User: The target is a bacterial fumarylacetoacetase-like C-terminal domain-containing protein.

Target sequence: MCVGRNYAAHARELGNEVPERPLLFLKPPSAVIASGEAIVLPAASQRVEHEAEIGVVVGKRLRHANEAEARASIQGVTCANDVTARDLQQSDGQWTRAKGFDTFCPVGPRVVPLAGRDFDELEIIARVNGTVRQHGRARDMVFKPGALLAYISAVMTLEPGDLVLTGTPDGVGPLVSGDTVEIEIPGVGVLANPVRSGERP

Starting nanobody, numbered sequentially: QVQLAETGGGLVQPGGARTLSCAASESILNFLTMGWYRQAPGKPRELVAEISLFGGTEYGDSLKGRFTISRDNAANTVNLQMNNLAPEDTALYYCNAARVVDEKEEEYWGQGTQVTVSS

Structure prediction before any mutation:
Amino acid sequence: MCVGRNYAAHARELGNEVPERPLLFLKPPSAVIASGEAIVLPAASQRVEHEAEIGVVVGKRLRHANEAEARASIQGVTCANDVTARDLQQSDGQWTRAKGFDTFCPVGPRVVPLAGRDFDELEIIARVNGTVRQHGRARDMVFKPGALLAYISAVMTLEPGDLVLTGTPDGVGPLVSGDTVEIEIPGVGVLANPVRSGERP
Amino acid sequence: QVQLAETGGGLVQPGGARTLSCAASESILNFLTMGWYRQAPGKPRELVAEISLFGGTEYGDSLKGRFTISRDNAANTVNLQMNNLAPEDTALYYCNAARVVDEKEEEYWGQGTQVTVSS
């Protein structure tokens, strides 16, 4: 489960307004890869971009949860990259293809419990070839995790182990073959993926 | 009550290979991590390998390359492939699973399966 336009600076960066309600979309499970596996640039797109996101892992079944129940359900956080074919996102109108290519959802390397940490103090950083491209703070999210999970649970059941990507800050940019992209949540971990073009295996 | 069941132990000659399997009484998708630990007589229990919900792995010192952990969501198992076994690998091997429920950490252990490498 993924949320679009959850950071005001990113919405403005792409020429969009911040919505009154969370904008929801899905990436298929086939898009998920682990740290160290390659992001594969598809021939169909001329512009693939990174999106650094804090991933929230649900720890119990939620259906029509209130915000407090939803917030308490969070099992932990992980790094995620909501890889996007930006040109196809714009031309398609629906995001299933642009967000759903194989390898377009790197996640990991670990899920780390919050253990009493304040979610608002978390940061999310993208580096490409060692250069910082995105640096956001969870406190700048428009919809906080409790509200976000509660909203989602009124639409669809969330199960233990479900992953919710909470949106990306400003500074999205291109990935090209030969790049290495890192997504970091300081104090949590670093997700690293090489980027290559090529045929599907 | 979560139950973990290990299989695949036994006697093996030096240089041999073994695959251990851990089955859980509920979906392995319910746990943040699952892994294998081992305990030789008179020694503390030590990490062998750990695998996260999304496939990230961690190995005990000097075990990477010889041992490989994997998860099979369809079979609902977590498996440990052990290669090039040596007498120092003789131990009781335990399956472990961990999760967080309502901000409280929970950890579960199997009964263990013995791997014995003859000299």
């Amino acid at each position: 489960m993924c949320v679009g336009r959850n950071y005001a600076a990113h919405a403005r960066e792409l020429g969009n307004e911040v919505p009154e309600r969370p904008l929801l979309f899905l990436k298929p499970p086939s898009a998920v890869i682990a740290s160290g596996e390659a992001i594969v640039l598809p021939a169909a797109s001329q512009r693939v971009e990174h999106e650094a996101e804090i991933g929230v892992v649900v720890g119990k079944r939620l259906r029509h949860a209130n915000e407090a129940e939803a917030r308490a359900s969070i099992q932990g956080v992980t790094c995620a990259n909501d890889v996007t074919a930006r040109d196809l996102q714009q031309s398609d109108g629906q995001w299933t293809r642009a967000k759903g290519f194989d390898t377009f959802c790197p996640v990991g390397p670990r899920v780390v419990p919050l253990a009493g940490r304040d979610f608002d103090e978390l940061e999310i950083i993208a580096r490409v070839n060692g250069t910082v491209r995105q640096h956001g703070r969870a406190r700048d999210m428009v919809f906080k995790p409790g509200a976000l999970l509660a909203y989602i649970s009124a639409v669809m059941t969330l199960e233990p182990g479900d992953l919710v990507l909470t949106g990306t800050p400003d500074g999205v940019g291109p990935l090209v073959s030969g790049d290495t992209v890192e997504i970091e949540i300081p104090g949590v971990g670093v997700l690293a993926n090489p980027v290559r073009s090529g045929e599907r295996p | 009550q979560v139950q973990l069941a290990e299989t695949g132990g036994g006697l093996v000659q030096p240089g041999g290979a073994r695959t251990l399997s851990c089955a859980a009484s509920e979906s392995i998708l319910n746990f943040l991590t699952m892994g294998w630990y081992r305990q030789a007589p008179g020694k503390p229990r030590e990490l062998v390998a750990e695998i996260s919900l999304f496939g990230g792995t961690e190995y005990g010192d000097s075990l990477k390359g010889r041992f490989t952990i994997s998860r099979d969501n369809a079979a609902n198992t977590v498996n440990l492939q052990m290669n090039n076994l040596a007498p120092e690998d003789t131990a009781l091997y335990y399956c472990n699973a961990a999760r967080v429920v309502d901000e409280k950490e929970e950890e579960y252990w199997g009964q263990g399966t013995q791997v014995t490498v003859s000299s």

Model: All structures and binding effects here are computed predictions, not measurements.

User: What does N30G do? The binder's Asn30, in CDR1, only grazes the target's Gln75 and Pro160.

Model: It is predicted to be beneficial and becomes the running best. Gly30 makes a backbone hydrogen bond to the target's Gln75. Glycine's flexibility probably lets the loop settle where that bond can form.

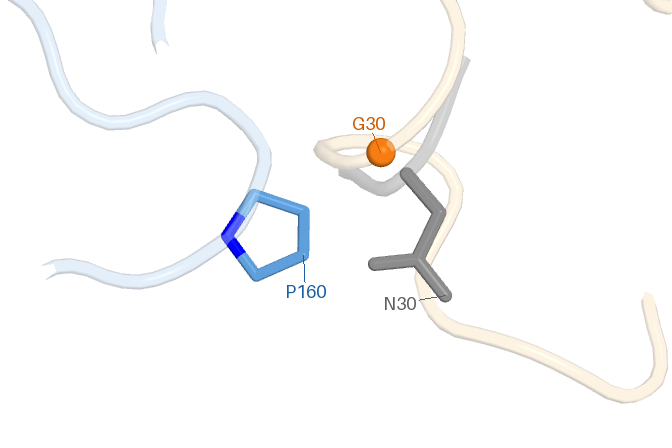
N30G near the target's Pro160, with old side chains gray, new ones orange and target residues blue. Throughout, dashed lines are the polar contacts of just the one model drawn; the text goes by what most predictions agree on, which may be fewer bonds.

User: What about L32K with S52L? In CDR1, Leu32 rests against the target's Gln75, Val111 and Pro113. In CDR2, Ser52 hydrogen-bonds to the target's Pro109 backbone.

Model: The pair is predicted to be neutral, so neither is kept. Lys32 still contacts Val111 and Pro113 and makes a backbone hydrogen bond to Gln75. Leu52 trades serine's bond for contact with the target's Arg110. Gains and losses may cancel.

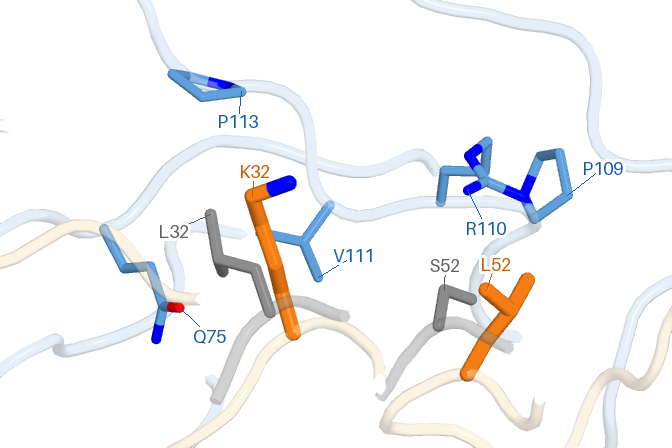
L32K and S52L with the target's Gln75, Pro109, Arg110, Val111 and Pro113.

User: And L29Y? This CDR1 leucine just brushes the target's Pro160 and Gly161.

Model: The prediction is neutral, and Leu29 stays. Tyrosine skims the same residues, suggesting that extra bulk at this edge finds little to grip.

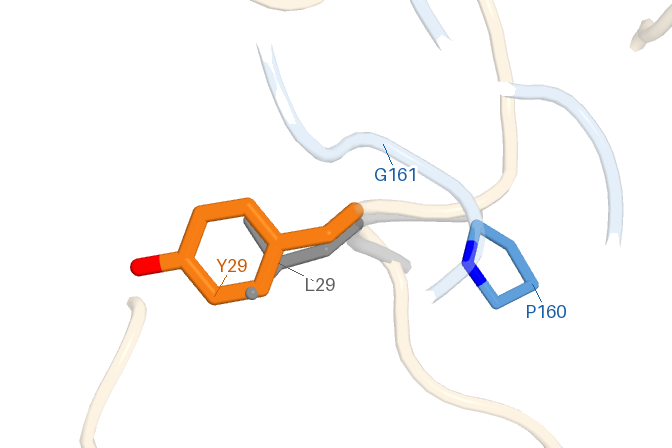
L29Y beside the target's Pro160 and Gly161.

User: How does L32V fare, shortening the leucine that meets the target's Gln75, Val111 and Pro113?

Model: It too is predicted to be neutral and is set aside. Val32 keeps Gln75 and Val111 but misses Pro113, and the binder's Glu103 loses contact with the target's Ala72. This design apparently tolerates both losses.

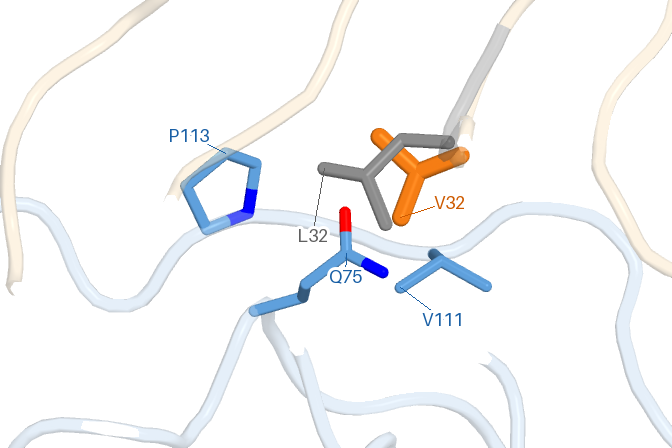
L32V with the target's Gln75, Val111 and Pro113.

User: Suppose L32I, G56S and E58Y come together. Leu32 has those same partners. In CDR2, Gly56 shares a backbone hydrogen bond with the target's Pro109, and Glu58 has no lasting contact.

Model: This variant is predicted to be beneficial, and all three mutations enter the running best. Ile32 keeps leucine's partners, Ser56 both touches Pro109 and hydrogen-bonds to its backbone, and Tyr58 lies against the target's Arg110. Aromatic rings pair well with arginine, which may help, but no single mutation can take the credit.

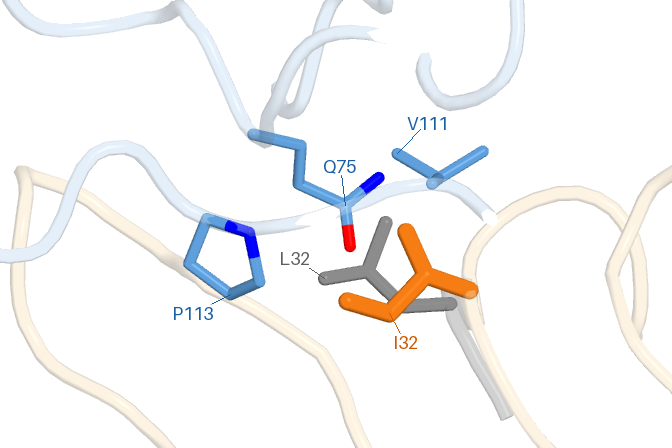
L32I with the target's Gln75, Val111 and Pro113.

User: What happens with I32V? Ile32 sits against the target's Gln75, Val111 and Pro113.

Model: It is predicted to be strongly deleterious, so Ile32 remains. Valine again falls short of Pro113. That loss may matter, but it was tolerated before positions 56 and 58 changed, and the contacts don't explain the difference.

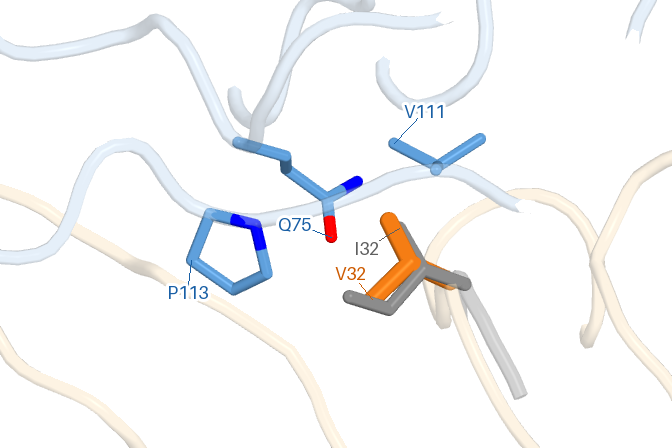
I32V with the target's Gln75, Val111 and Pro113.

User: How about L53V with F54Y, in CDR2? Leu53 touches the target's Gly161, and Phe54 nestles among its Val57, Val107, Val111 and Leu163.

Model: Together they are predicted to be strongly deleterious and are dropped. No reliable binding arrangement emerges. Tyrosine's hydroxyl may be unwelcome among those nonpolar side chains, though shortening Leu53 could also contribute.

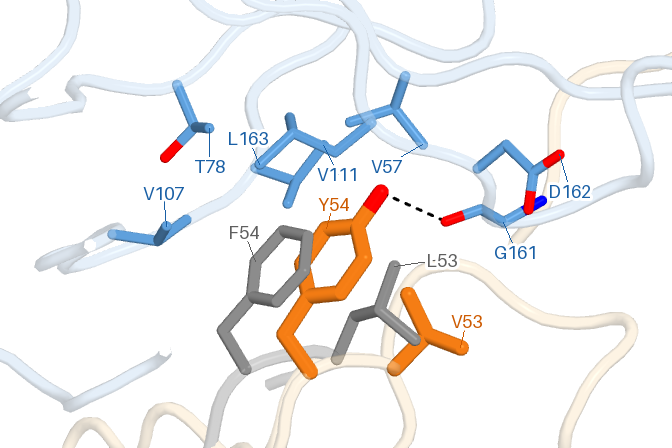
F54Y and L53V with the target's Val57, Val107, Val111, Gly161 and Leu163.

User: And I32N with V100W? Ile32 contacts the target's Gln75, Val111 and Pro113. Val100, in CDR3, touches Gln75 and Pro113 and makes a backbone hydrogen bond to Gln75.

Model: The predicted effect is strongly deleterious, leaving the running best unchanged. Asn32 gains a backbone hydrogen bond to Gln75 but loses Pro113. Trp100 additionally reaches the target's Ala115 but gives up valine's hydrogen bond. The binder's Gly30 loses its bond too, while Tyr58 and Glu103 leave the target's Arg110 and Ala72, respectively. A bulky ring, a polar residue at 32, or both may unsettle the loops.

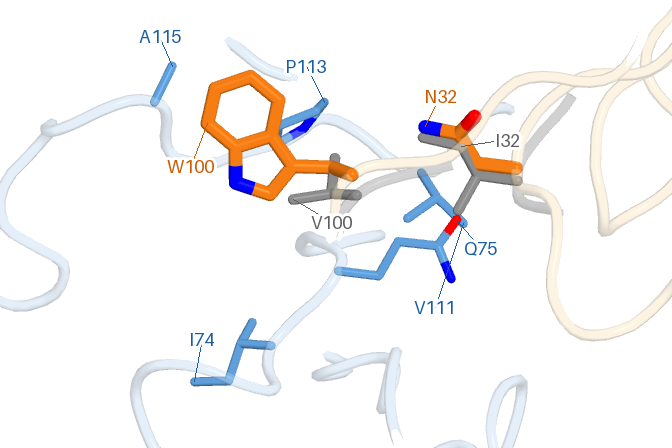
V100W and I32N with the target's Gln75, Val111, Pro113 and Ala115.

User: What of I32E with Y58I? Ile32 covers the target's Gln75, Val111 and Pro113, and Tyr58 leans on its Arg110.

Model: This pair is predicted to be strongly deleterious and is discarded. The binder shifts: Glu32 forms a salt bridge with Arg110, Ile58 finds no stable partner, and Leu29 settles against the target's Gln75, Pro160 and Gly161. The binder's Gly30 and Ser52 lose their hydrogen bonds, and its Glu50 loses a salt bridge to Arg110. The new charge pair seems to come at the expense of the existing network.

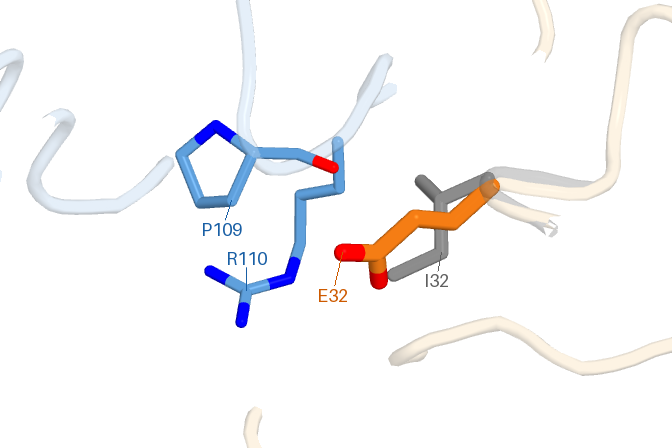
I32E near the target's Pro109 and Arg110, with the old binder laid onto the new pose.

User: What if those positions take I32M and Y58F, starting from the same contacts?

Model: That is also predicted to be strongly deleterious, and neither is kept. The binder repositions, with Phe58 against the target's Pro109 and Arg110 and Met32 lacking a consistent contact. The binder's Phe31 now engages the target's Gln75 and Pro160, and its Arg99 hydrogen-bonds to the target's Gly59 backbone. However, Gly30 and Val100 lose their bonds to Gln75, and Leu53 leaves Gly161. Flexible methionine may anchor CDR1 poorly, though tyrosine's missing hydroxyl could matter too.

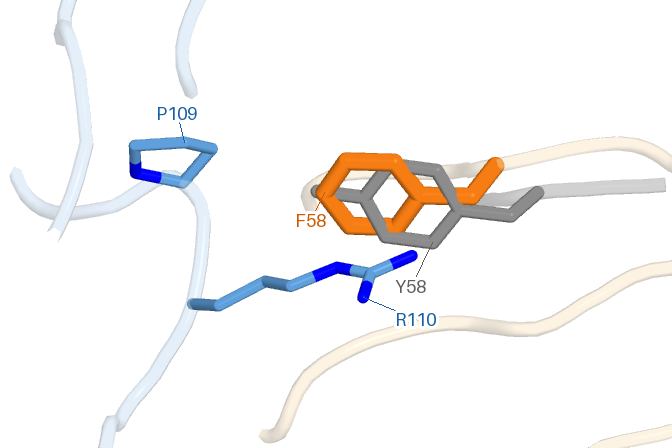
Y58F with the target's Pro109 and Arg110.

User: How do T33D and S52A fare? Thr33, in CDR1, has no regular partner, while Ser52 hydrogen-bonds to the target's Pro109 backbone.

Model: They are predicted to be beneficial, and both join the running best. Asp33 forms a salt bridge with the target's Arg110. Ala52 only brushes Pro109 and Arg110, and the binder's Leu53 loses contact with Gly161. The added charge pair plausibly outweighs these losses, although neither mutation appears alone.

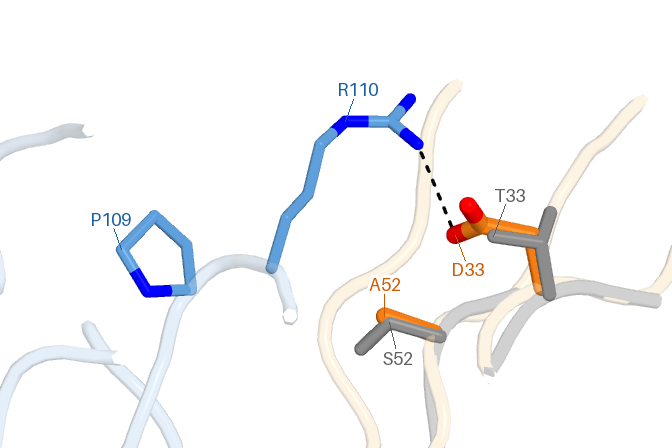
S52A and T33D with the target's Pro109 and Arg110.

User: What about F54N alone? Phe54 sits among the target's Val57, Val107, Val111 and Leu163.

Model: It is predicted to be strongly deleterious, so Phe54 stays. The variant has no dependable placement on the target. A small polar amide is probably a poor substitute for a large ring in this hydrophobic pocket.

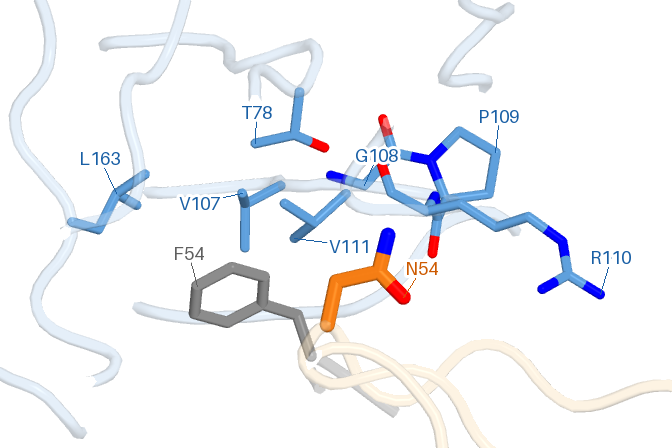
F54N near the target's Val107, Val111 and Leu163, with the variant laid onto the earlier design's pose.

User: And D33Y, S56I and E105F? Asp33 pairs with the target's Arg110, Ser56 touches and hydrogen-bonds to its Pro109, and Glu105, in CDR3, grazes its Pro113 and Ala115.

Model: The trio is predicted to be strongly deleterious and is not adopted. The complex cannot be modelled with confidence. Removing aspartate's charge and serine's hydroxyl may undo the polar contacts, but the individual effects are inseparable.

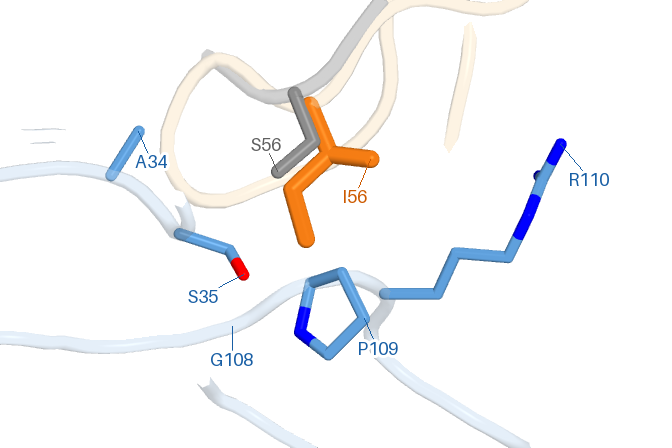
S56I near the target's Ala34, Ser35, Pro109 and Arg110, with the variant laid onto the earlier design's pose.

User: What does F54I with Y58E do? Phe54 occupies the target's hydrophobic pocket, and Tyr58 contacts its Arg110.

Model: The prediction is strongly deleterious, and the running best stands. No convincing bound structure results. Isoleucine may fill the pocket poorly, and glutamate, despite complementing arginine's charge, lacks tyrosine's flat surface.

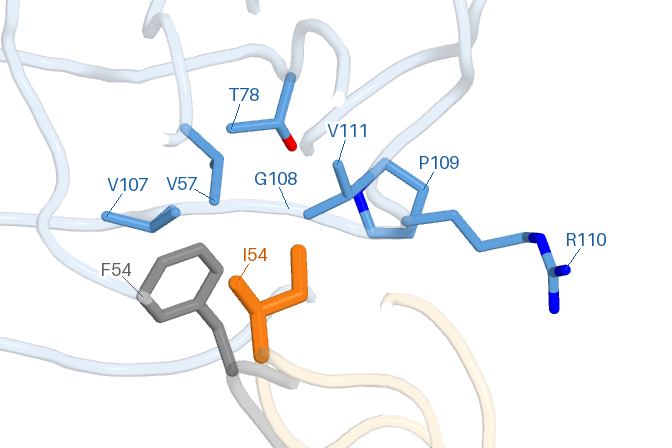
F54I with the target's Val57, Val107, Pro109 and Val111.

User: How about G30T with F54V? Gly30 hydrogen-bonds through its backbone to the target's Gln75, and Phe54 fills that same pocket.

Model: These are predicted to be strongly deleterious and are left out. The binder's placement is again uncertain. Threonine may restrict the loop's backbone, valine may leave the pocket partly empty, or both.

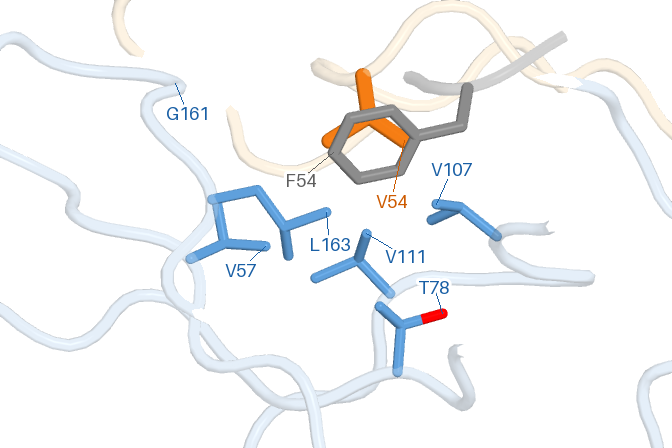
F54V with the target's Val57, Val107, Val111 and Leu163.

User: Which design is best overall, and what does this target want?

Model: The best carries N30G, L32I, T33D, S52A, G56S and E58Y. It is predicted to improve greatly on the start, with moderate confidence in its interface.

Its sequence is: QVQLAETGGGLVQPGGARTLSCAASESILGFIDMGWYRQAPGKPRELVAEIALFGSTYYGDSLKGRFTISRDNAANTVNLQMNNLAPEDTALYYCNAARVVDEKEEEYWGQGTQVTVSS

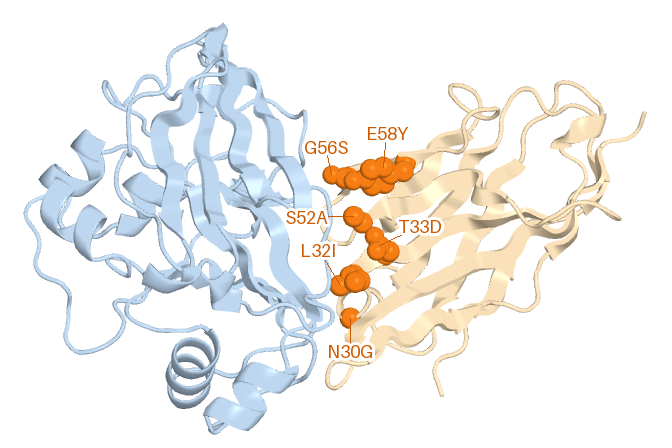
The final complex, with the target pale blue, the binder pale orange and side chains that differ from the start as orange spheres.

The predictions favor phenylalanine at binder position 54, in the pocket formed by the target's Val57, Val107, Val111 and Leu163, with Leu53 alongside on Val111. Around the target's Gln75, they favor flexible Gly30 and compact Val100 for backbone hydrogen bonds, plus hydrophobic Ile32 reaching Val111 and Pro113.

On the polar side, they favor the binder's acidic Asp33 and Glu50 and aromatic Tyr58 around the target's Arg110, small Ser56 bonding to the Pro109 backbone, and acidic Asp102 paired with the target's Lys60.

They argue against replacing Phe54 or shortening Ile32 in this setting. With less certainty, since the mutations come in combinations, they also disfavor bulk at 56 or 100, losing Tyr58, and new contacts that displace the Gln75 hydrogen bonds.